Q: A phenylalanine sits in a loop of the target, an acylphosphatase from Chloroflexota, among valines and charged side chains. How does this 67-residue minibinder meet that site?

Target: MPPEKQRQIVAFAKGRVQGVGYRAFCADEATLLGVTGYAKNLPDGRVEVVAEGDESSLRQFVERLREGPRWSRVEDVIYRWEEPAGVFAGFEVVI

Starting binder: SEKAADEKVASSAREMAALRRAGKYKGYSREEFNAVLRKEGRKLFKGFRLPAYLIARFRREVRRLLR

Predicted structure:
Amino acid sequence: MPPEKQRQIVAFAKGRVQGVGYRAFCADEATLLGVTGYAKNLPDGRVEVVAEGDESSLRQFVERLREGPRWSRVEDVIYRWEEPAGVFAGFEVVI
Amino acid sequence: SEKAADEKVASSAREMAALRRAGKYKGYSREEFNAVLRKEGRKLFKGFRLPAYLIARFRREVRRLLR
Repeated sequence: MPPEKQRQIVAFAKGRVQGVGYRAFCADEATLLGVTGYAKNLPDGRVEVVAEGDESSLRQFVERLREGPRWSRVEDVIYRWEEPAGVFAGFEVVI
Repeated sequence: SEKAADEKVASSAREMAALRRAGKYKGYSREEFNAVLRKEGRKLFKGFRLPAYLIARFRREVRRLLR
């Protein structure tokens, strides 16, 4: 049986998204949805999120990214579809 | 070190982009070239912390340079 078509998003979360548990939240949500990739704080205050999985899971994941954890204020999440890298075994928090 | 990893991502991506422009992978499909990037990335970042992240950065930089 062929695997589900893998897709990638490269997303950027803007707002009060650093120092509020956002990357850990991303990792927890990714695990629940079967999504792999990483989340990294950027020097400009945004969080970069690269995620791979089937399209349905990724669309759900983006909705979770827009919600964020309790202590965050997510002002915007912009993202684009990309070809999957195919290198992630899980979802990593990049320090 | 993080600085060493960053430098290796940048220099390896420049080298790979140059090879692609010189025709080394002429006729490769997008998927076949992505497989090359994964294979080369795994060799390049063996032993580094967070190798999947570094391989992904390497691939993205190669694609940026070839745009």

A: Mostly through its third helix. Binder Ala52, Ile55 and Ala56 cover target Val87 and Phe88, while binder Arg60 hydrogen-bonds to target Tyr38 and pairs with Glu48. All structures and binding effects here are computed estimates, not measurements.

Q: In the first step, would Y53E be preferred over the starting design?

A: No, the original is predicted to bind far better and stays the working design. Binder Tyr53, in the third helix, lies against target Tyr38, Lys40 and Val94 and hydrogen-bonds to the lysine. The variant cannot be placed reliably, so the cause is uncertain.

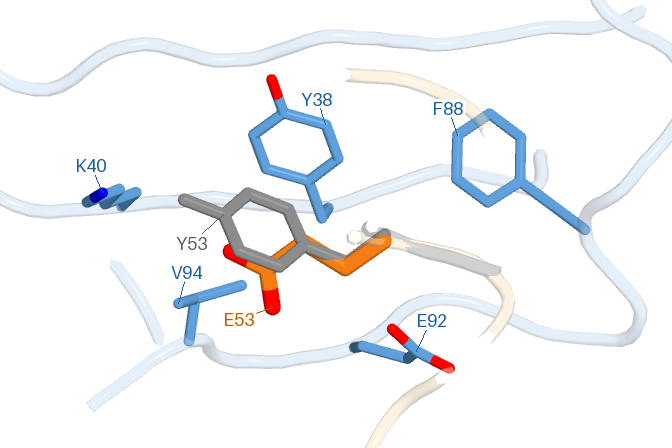
Y53E overlaid on the earlier pose, with the old side chain gray, the new one orange, and target residues including Tyr38, Lys40 and Val94 blue. In every panel, a dashed line is a polar contact in that particular model; the text goes by what most predictions agree on, which may be fewer bonds.

Q: Does L50I+Y53M+R60S make the binder less effective?

A: Yes, by prediction. Binder Ile50 loses touch with target Glu92, Met53 with Lys40, and Ser60 with Tyr38 and Glu48. Binder Glu2 gains a salt bridge to target Lys40, apparently too little compensation, though no single substitution can be blamed.

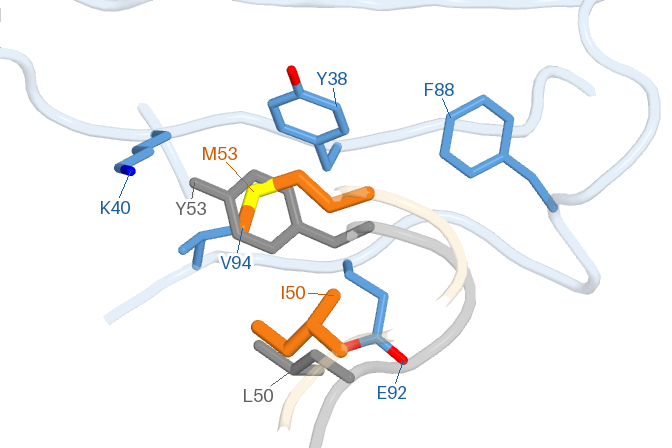
Y53M and L50I beside target Tyr38, Lys40, Glu92 and Val94.

Q: What does L50H do to the strength of the complex?

A: It strengthens the modelled complex greatly and joins the working design. In the binder's loop, leucine simply rests on target Glu92 and Val94. Histidine keeps that contact and adds hydrogen bonds to Glu92 and the Ile95 backbone, which probably explains the gain. Target Lys40 also pairs with binder Glu2, loses its bond to Tyr53 and is no longer near the like charge of Arg57.

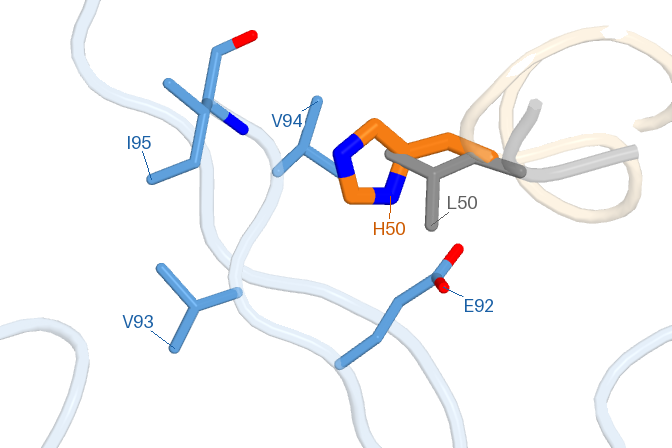
L50H beside target Glu92, Val94 and Ile95.

Q: Would I55L be preferred over this new working design?

A: No, isoleucine is expected to bind better. Both side chains reach from the third helix to target Val87, so the contacts do not explain the difference.

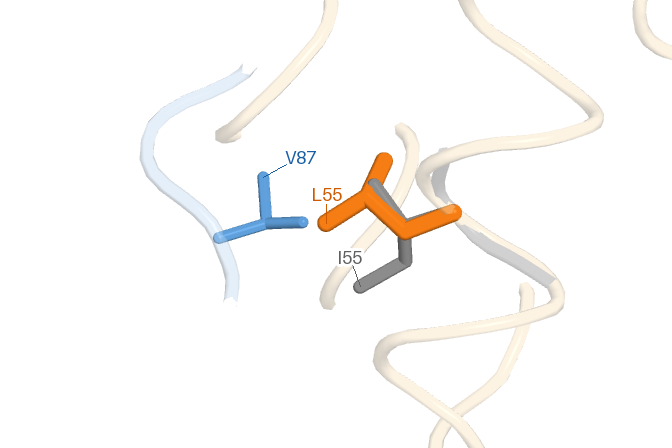
I55L beside target Val87.

Q: Does R30Y+H50V+R63K render the binder less effective?

A: Yes, much less in the prediction. Binder Val50 cannot make histidine's hydrogen bonds and only grazes target Glu92 and Val94. The salt bridges from binder Arg30 and Arg63, in the second and third helices, to target Glu83 also disappear. Losses in either region could matter.

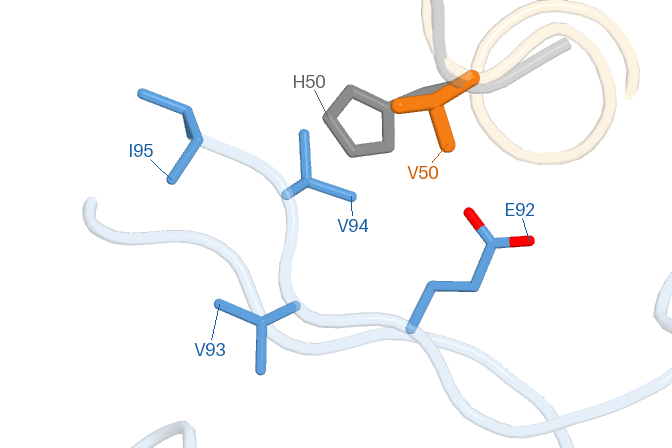
H50V beside target Glu92, Val94 and Ile95.

Q: How does E2Y+I55E+R59K affect the complex?

A: It weakens predicted binding sharply. Position 2, in the binder's first helix, trades its salt bridge to target Lys40 for contacts with Val94 and Ile95. Binder Glu55 sets a charge against nonpolar target Val87, plausibly a poor match. Binder Lys59 bonds to the backbone of target Ala85 but lacks arginine's links to Glu83 and Pro84.

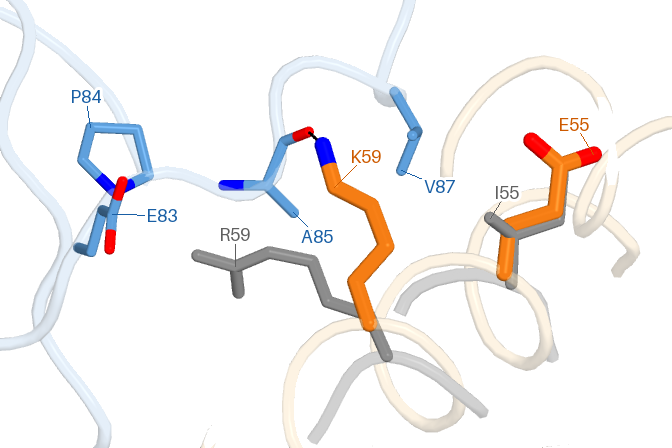
R59K and I55E beside target Glu83, Pro84, Ala85 and Val87.

Q: Would H50K be favored for engaging the target?

A: No, the working design is predicted to bind far better. Lysine might seem a natural partner for target Glu92, but no dependable pose emerges. Perhaps histidine's ring geometry, which lets it bond to both Glu92 and Ile95, matters more than positive charge.

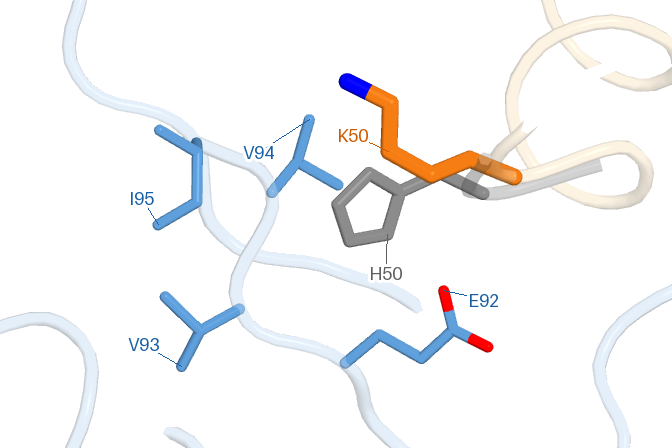
H50K beside target Glu92, Val94 and Ile95.

Q: Is the binder less effective with R42E?

A: Yes, computed binding is weaker. Binder Arg42, in the second helix, only brushes target Gly86, and glutamate finds no lasting partner. So small a change in contact leaves the result unexplained.

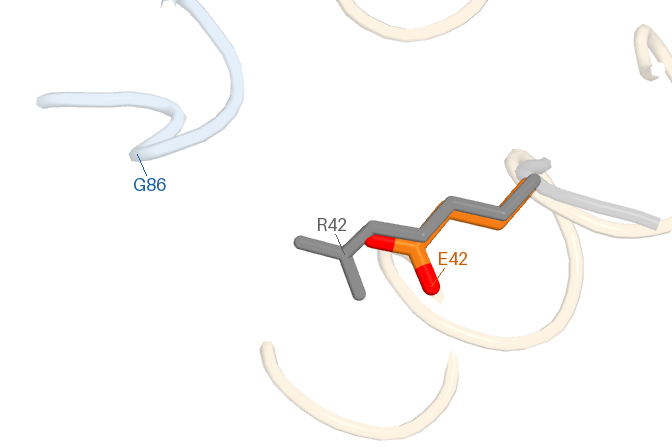
R42E beside target Gly86.

Q: What does E2D+R38P+R63E do to the complex?

A: It weakens the modelled complex greatly. The shorter binder Asp2 loses target Lys40, and binder Pro38 scarcely reaches Val87 and may distort the second helix. Binder Glu63 replaces an attraction to target Glu83 with a like charge near Glu82, while binder Arg30 also lets go of Glu83.

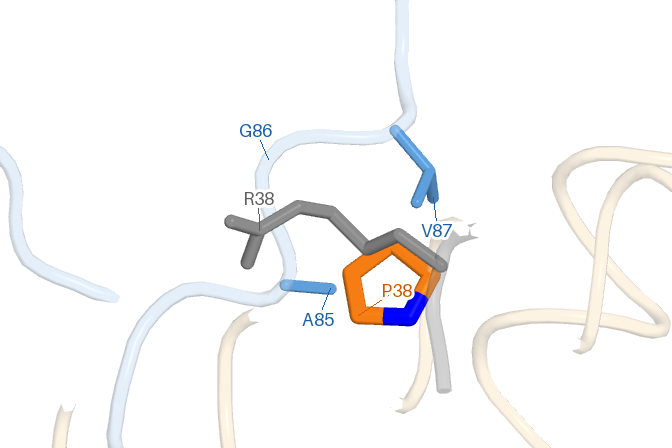
R38P beside target Ala85, Gly86 and Val87.

Q: Would Y53F be preferred over the working design?

A: No, tyrosine is predicted to bind better. Phenylalanine still lies against target Tyr38, Lys40 and Val94. The missing hydroxyl may suit the polar surroundings of the lysine, but the contacts show no difference.

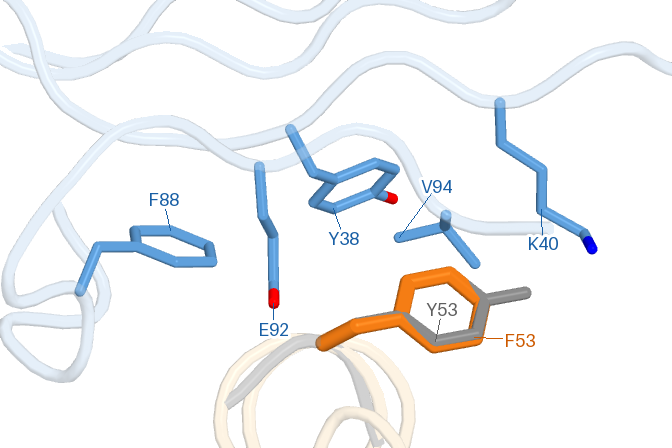
Y53F beside target Tyr38, Lys40 and Val94.

Q: Does R30K+Y53E+R59M make the binder less effective?

A: No, it is predicted to be more effective, and all three substitutions enter the working design. Binder Glu53 forms a salt bridge with target Lys40 while still touching Tyr38 and Val94. Binder Lys30 keeps the pairing with target Glu83, and Met59 stays on Ala85 without arginine's polar bonds. Elsewhere, binder Arg60 gains contact with target Val10, Arg63 loses its salt bridge, and Arg57 and Arg60 sit near like charges.

Y53E alone fares very badly in the starting design, so its effect seems to depend on context, whether His50 or the accompanying substitutions.

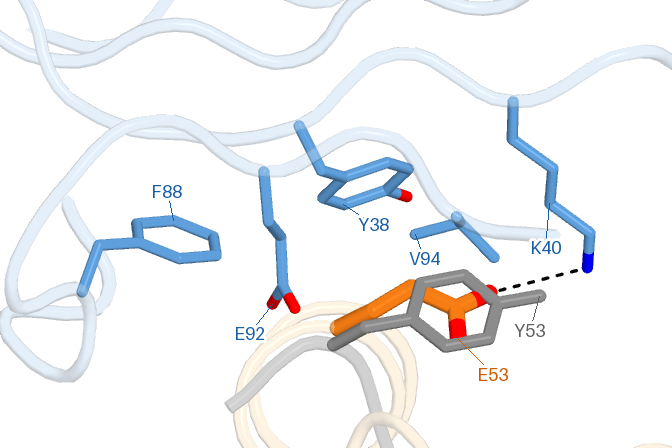
Y53E beside target Tyr38, Lys40 and Val94.

Q: What does A56V do to the strength of the complex?

A: It lowers the predicted strength steeply. Either residue touches target Phe88, but with valine, binder Arg60 loses its hydrogen bond to target Tyr38. The branched side chain probably keeps the third helix from settling as closely.

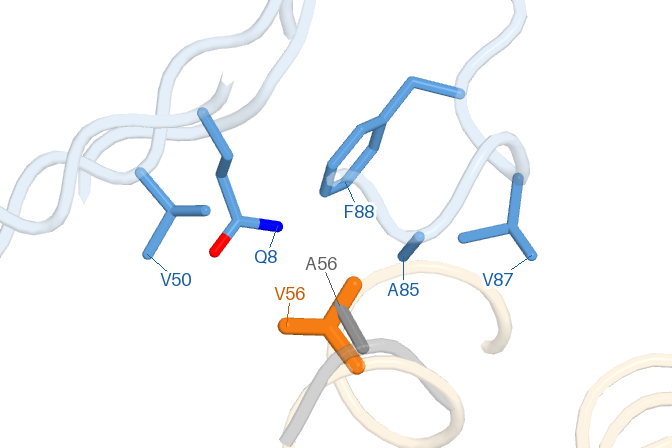
A56V beside target Gln8, Val50, Val87 and Phe88.

Q: Would A52G+I55V+R67F engage the target better?

A: No, the working design is expected to bind far better. Without alanine's methyl group, binder Gly52 hardly meets target Val87 and Phe88, and glycine may also loosen the helix. Binder Val55 still touches Val87, and terminal position 67 has no stable partner either way. The loss at 52 is a plausible cause, but is not isolated.

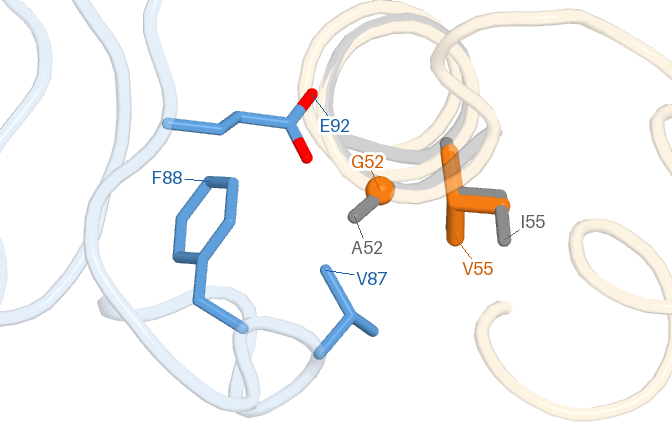
A52G and I55V beside target Val87, Phe88 and Glu92.

Q: Does K30R+R49I+R67K leave the binder less effective?

A: No, it is about equally effective by prediction, and the working design stays. Lysine and arginine at binder position 30 both pair with target Glu83. The binder's loop residue Arg49 has only a glancing contact with target Ile95 to lose, and position 67 remains unengaged.

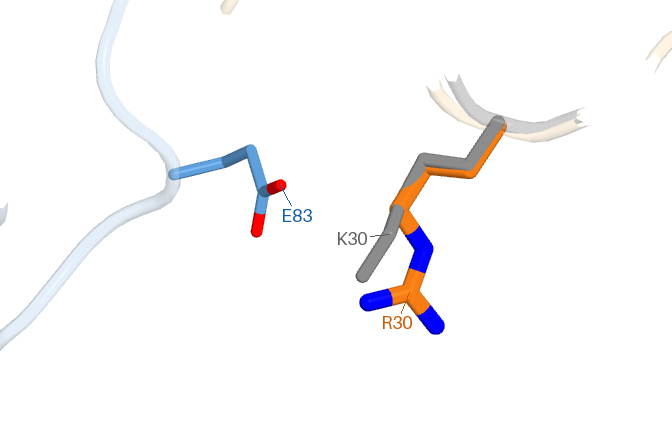
K30R beside target Glu83.

Q: How does R38N+E53L+A56F affect the complex?

A: It greatly weakens computed binding. Binder Phe56 reaches target Gln8, Tyr38 and Val50 as well as Phe88, but Leu53 loses Lys40 and Val94, and Asn38 loses Val87. The salt bridges from binder Glu2 and Lys30 vanish too, as does the His50 bond to target Ile95. Bulk at 56 may displace the binder, consistent with A56V.

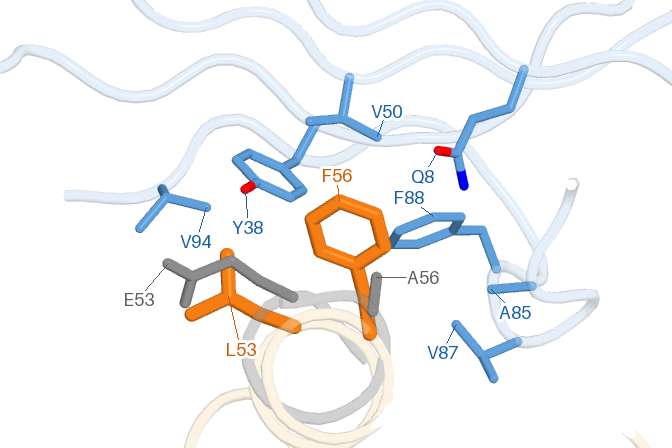
A56F and E53L beside target Gln8, Tyr38, Val50, Phe88 and Val94.

Q: Would H50Y+E53Y+R63K be preferred over the working design?

A: No, neither is predicted to bind better, so nothing is carried forward. Binder Tyr50 keeps target Val94 and the Ile95 backbone bond, though not the bond to Glu92. Binder Tyr53 leans on target Lys40 in place of a salt bridge, and Lys63 gives up a backbone bond to target Glu83. Gains and losses could be offsetting each other.

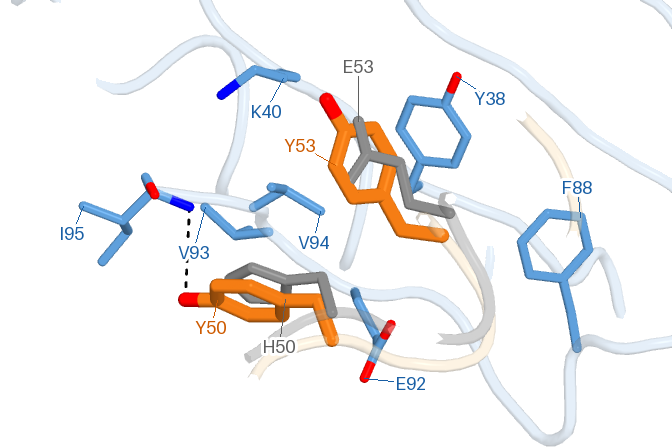
E53Y and H50Y beside target Tyr38, Lys40, Glu92, Val94 and Ile95.

Q: Does R38Y render the binder less effective?

A: Yes, far less in the prediction. The new tyrosine still rests on target Val87 but lacks arginine's hydrogen bond to the Ala85 backbone, suggesting that nonpolar contact alone is insufficient here.

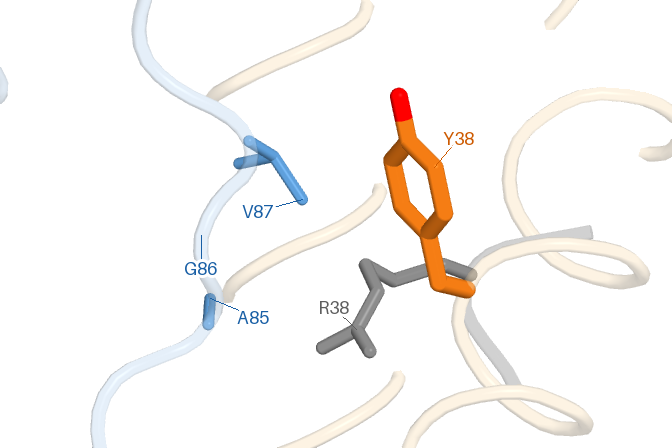
R38Y beside target Ala85, Gly86 and Val87.

Q: Which design comes out best overall?

A: The one carrying R30K+L50H+Y53E+R59M. It is predicted to bind far better than the start, and its interface is modelled with confidence.

Final binder: SEKAADEKVASSAREMAALRRAGKYKGYSKEEFNAVLRKEGRKLFKGFRHPAELIARFMREVRRLLR

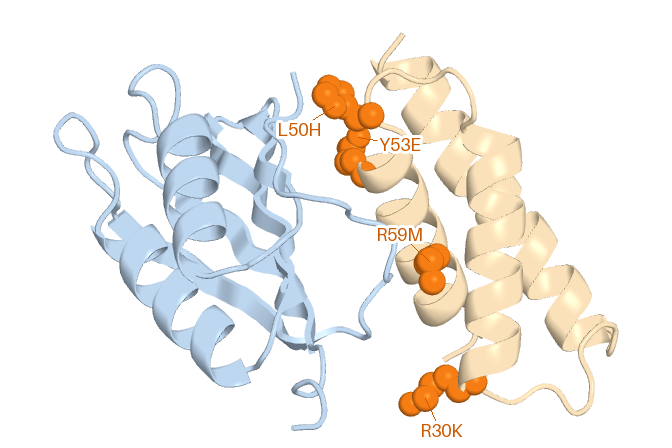
The final complex, with the target pale blue, the binder pale orange and the side chains changed by R30K+L50H+Y53E+R59M as orange spheres.

Q: What does this target want from a binder?

A: The predictions favor a close nonpolar fit over target Val87 and Phe88, with alanine at binder positions 52 and 56 and isoleucine at 55. At binder position 50 they favor a ring that can lie on target Val94 and hydrogen-bond to the Ile95 backbone. Histidine, which also bonds to Glu92, has the clearest support. Binder position 53 should engage target Tyr38, Lys40 and Val94, using tyrosine or, in a suitable context, glutamate.

Around that center, the favored design puts binder Arg38 on the backbone of target Ala85, Met59 against the same alanine, and Arg60 on target Tyr38 and Glu48. Binder Glu2 pairs with target Lys40, and lysine or arginine at binder position 30 with target Glu83.

In the binder, the predictions argue against extra bulk at 56, lysine or a purely nonpolar side chain at 50, phenylalanine at 53, leucine at 55 and tyrosine at 38. Glycine at 52, a charge at 55 and proline at 38 also look best avoided, though they appear only alongside other substitutions.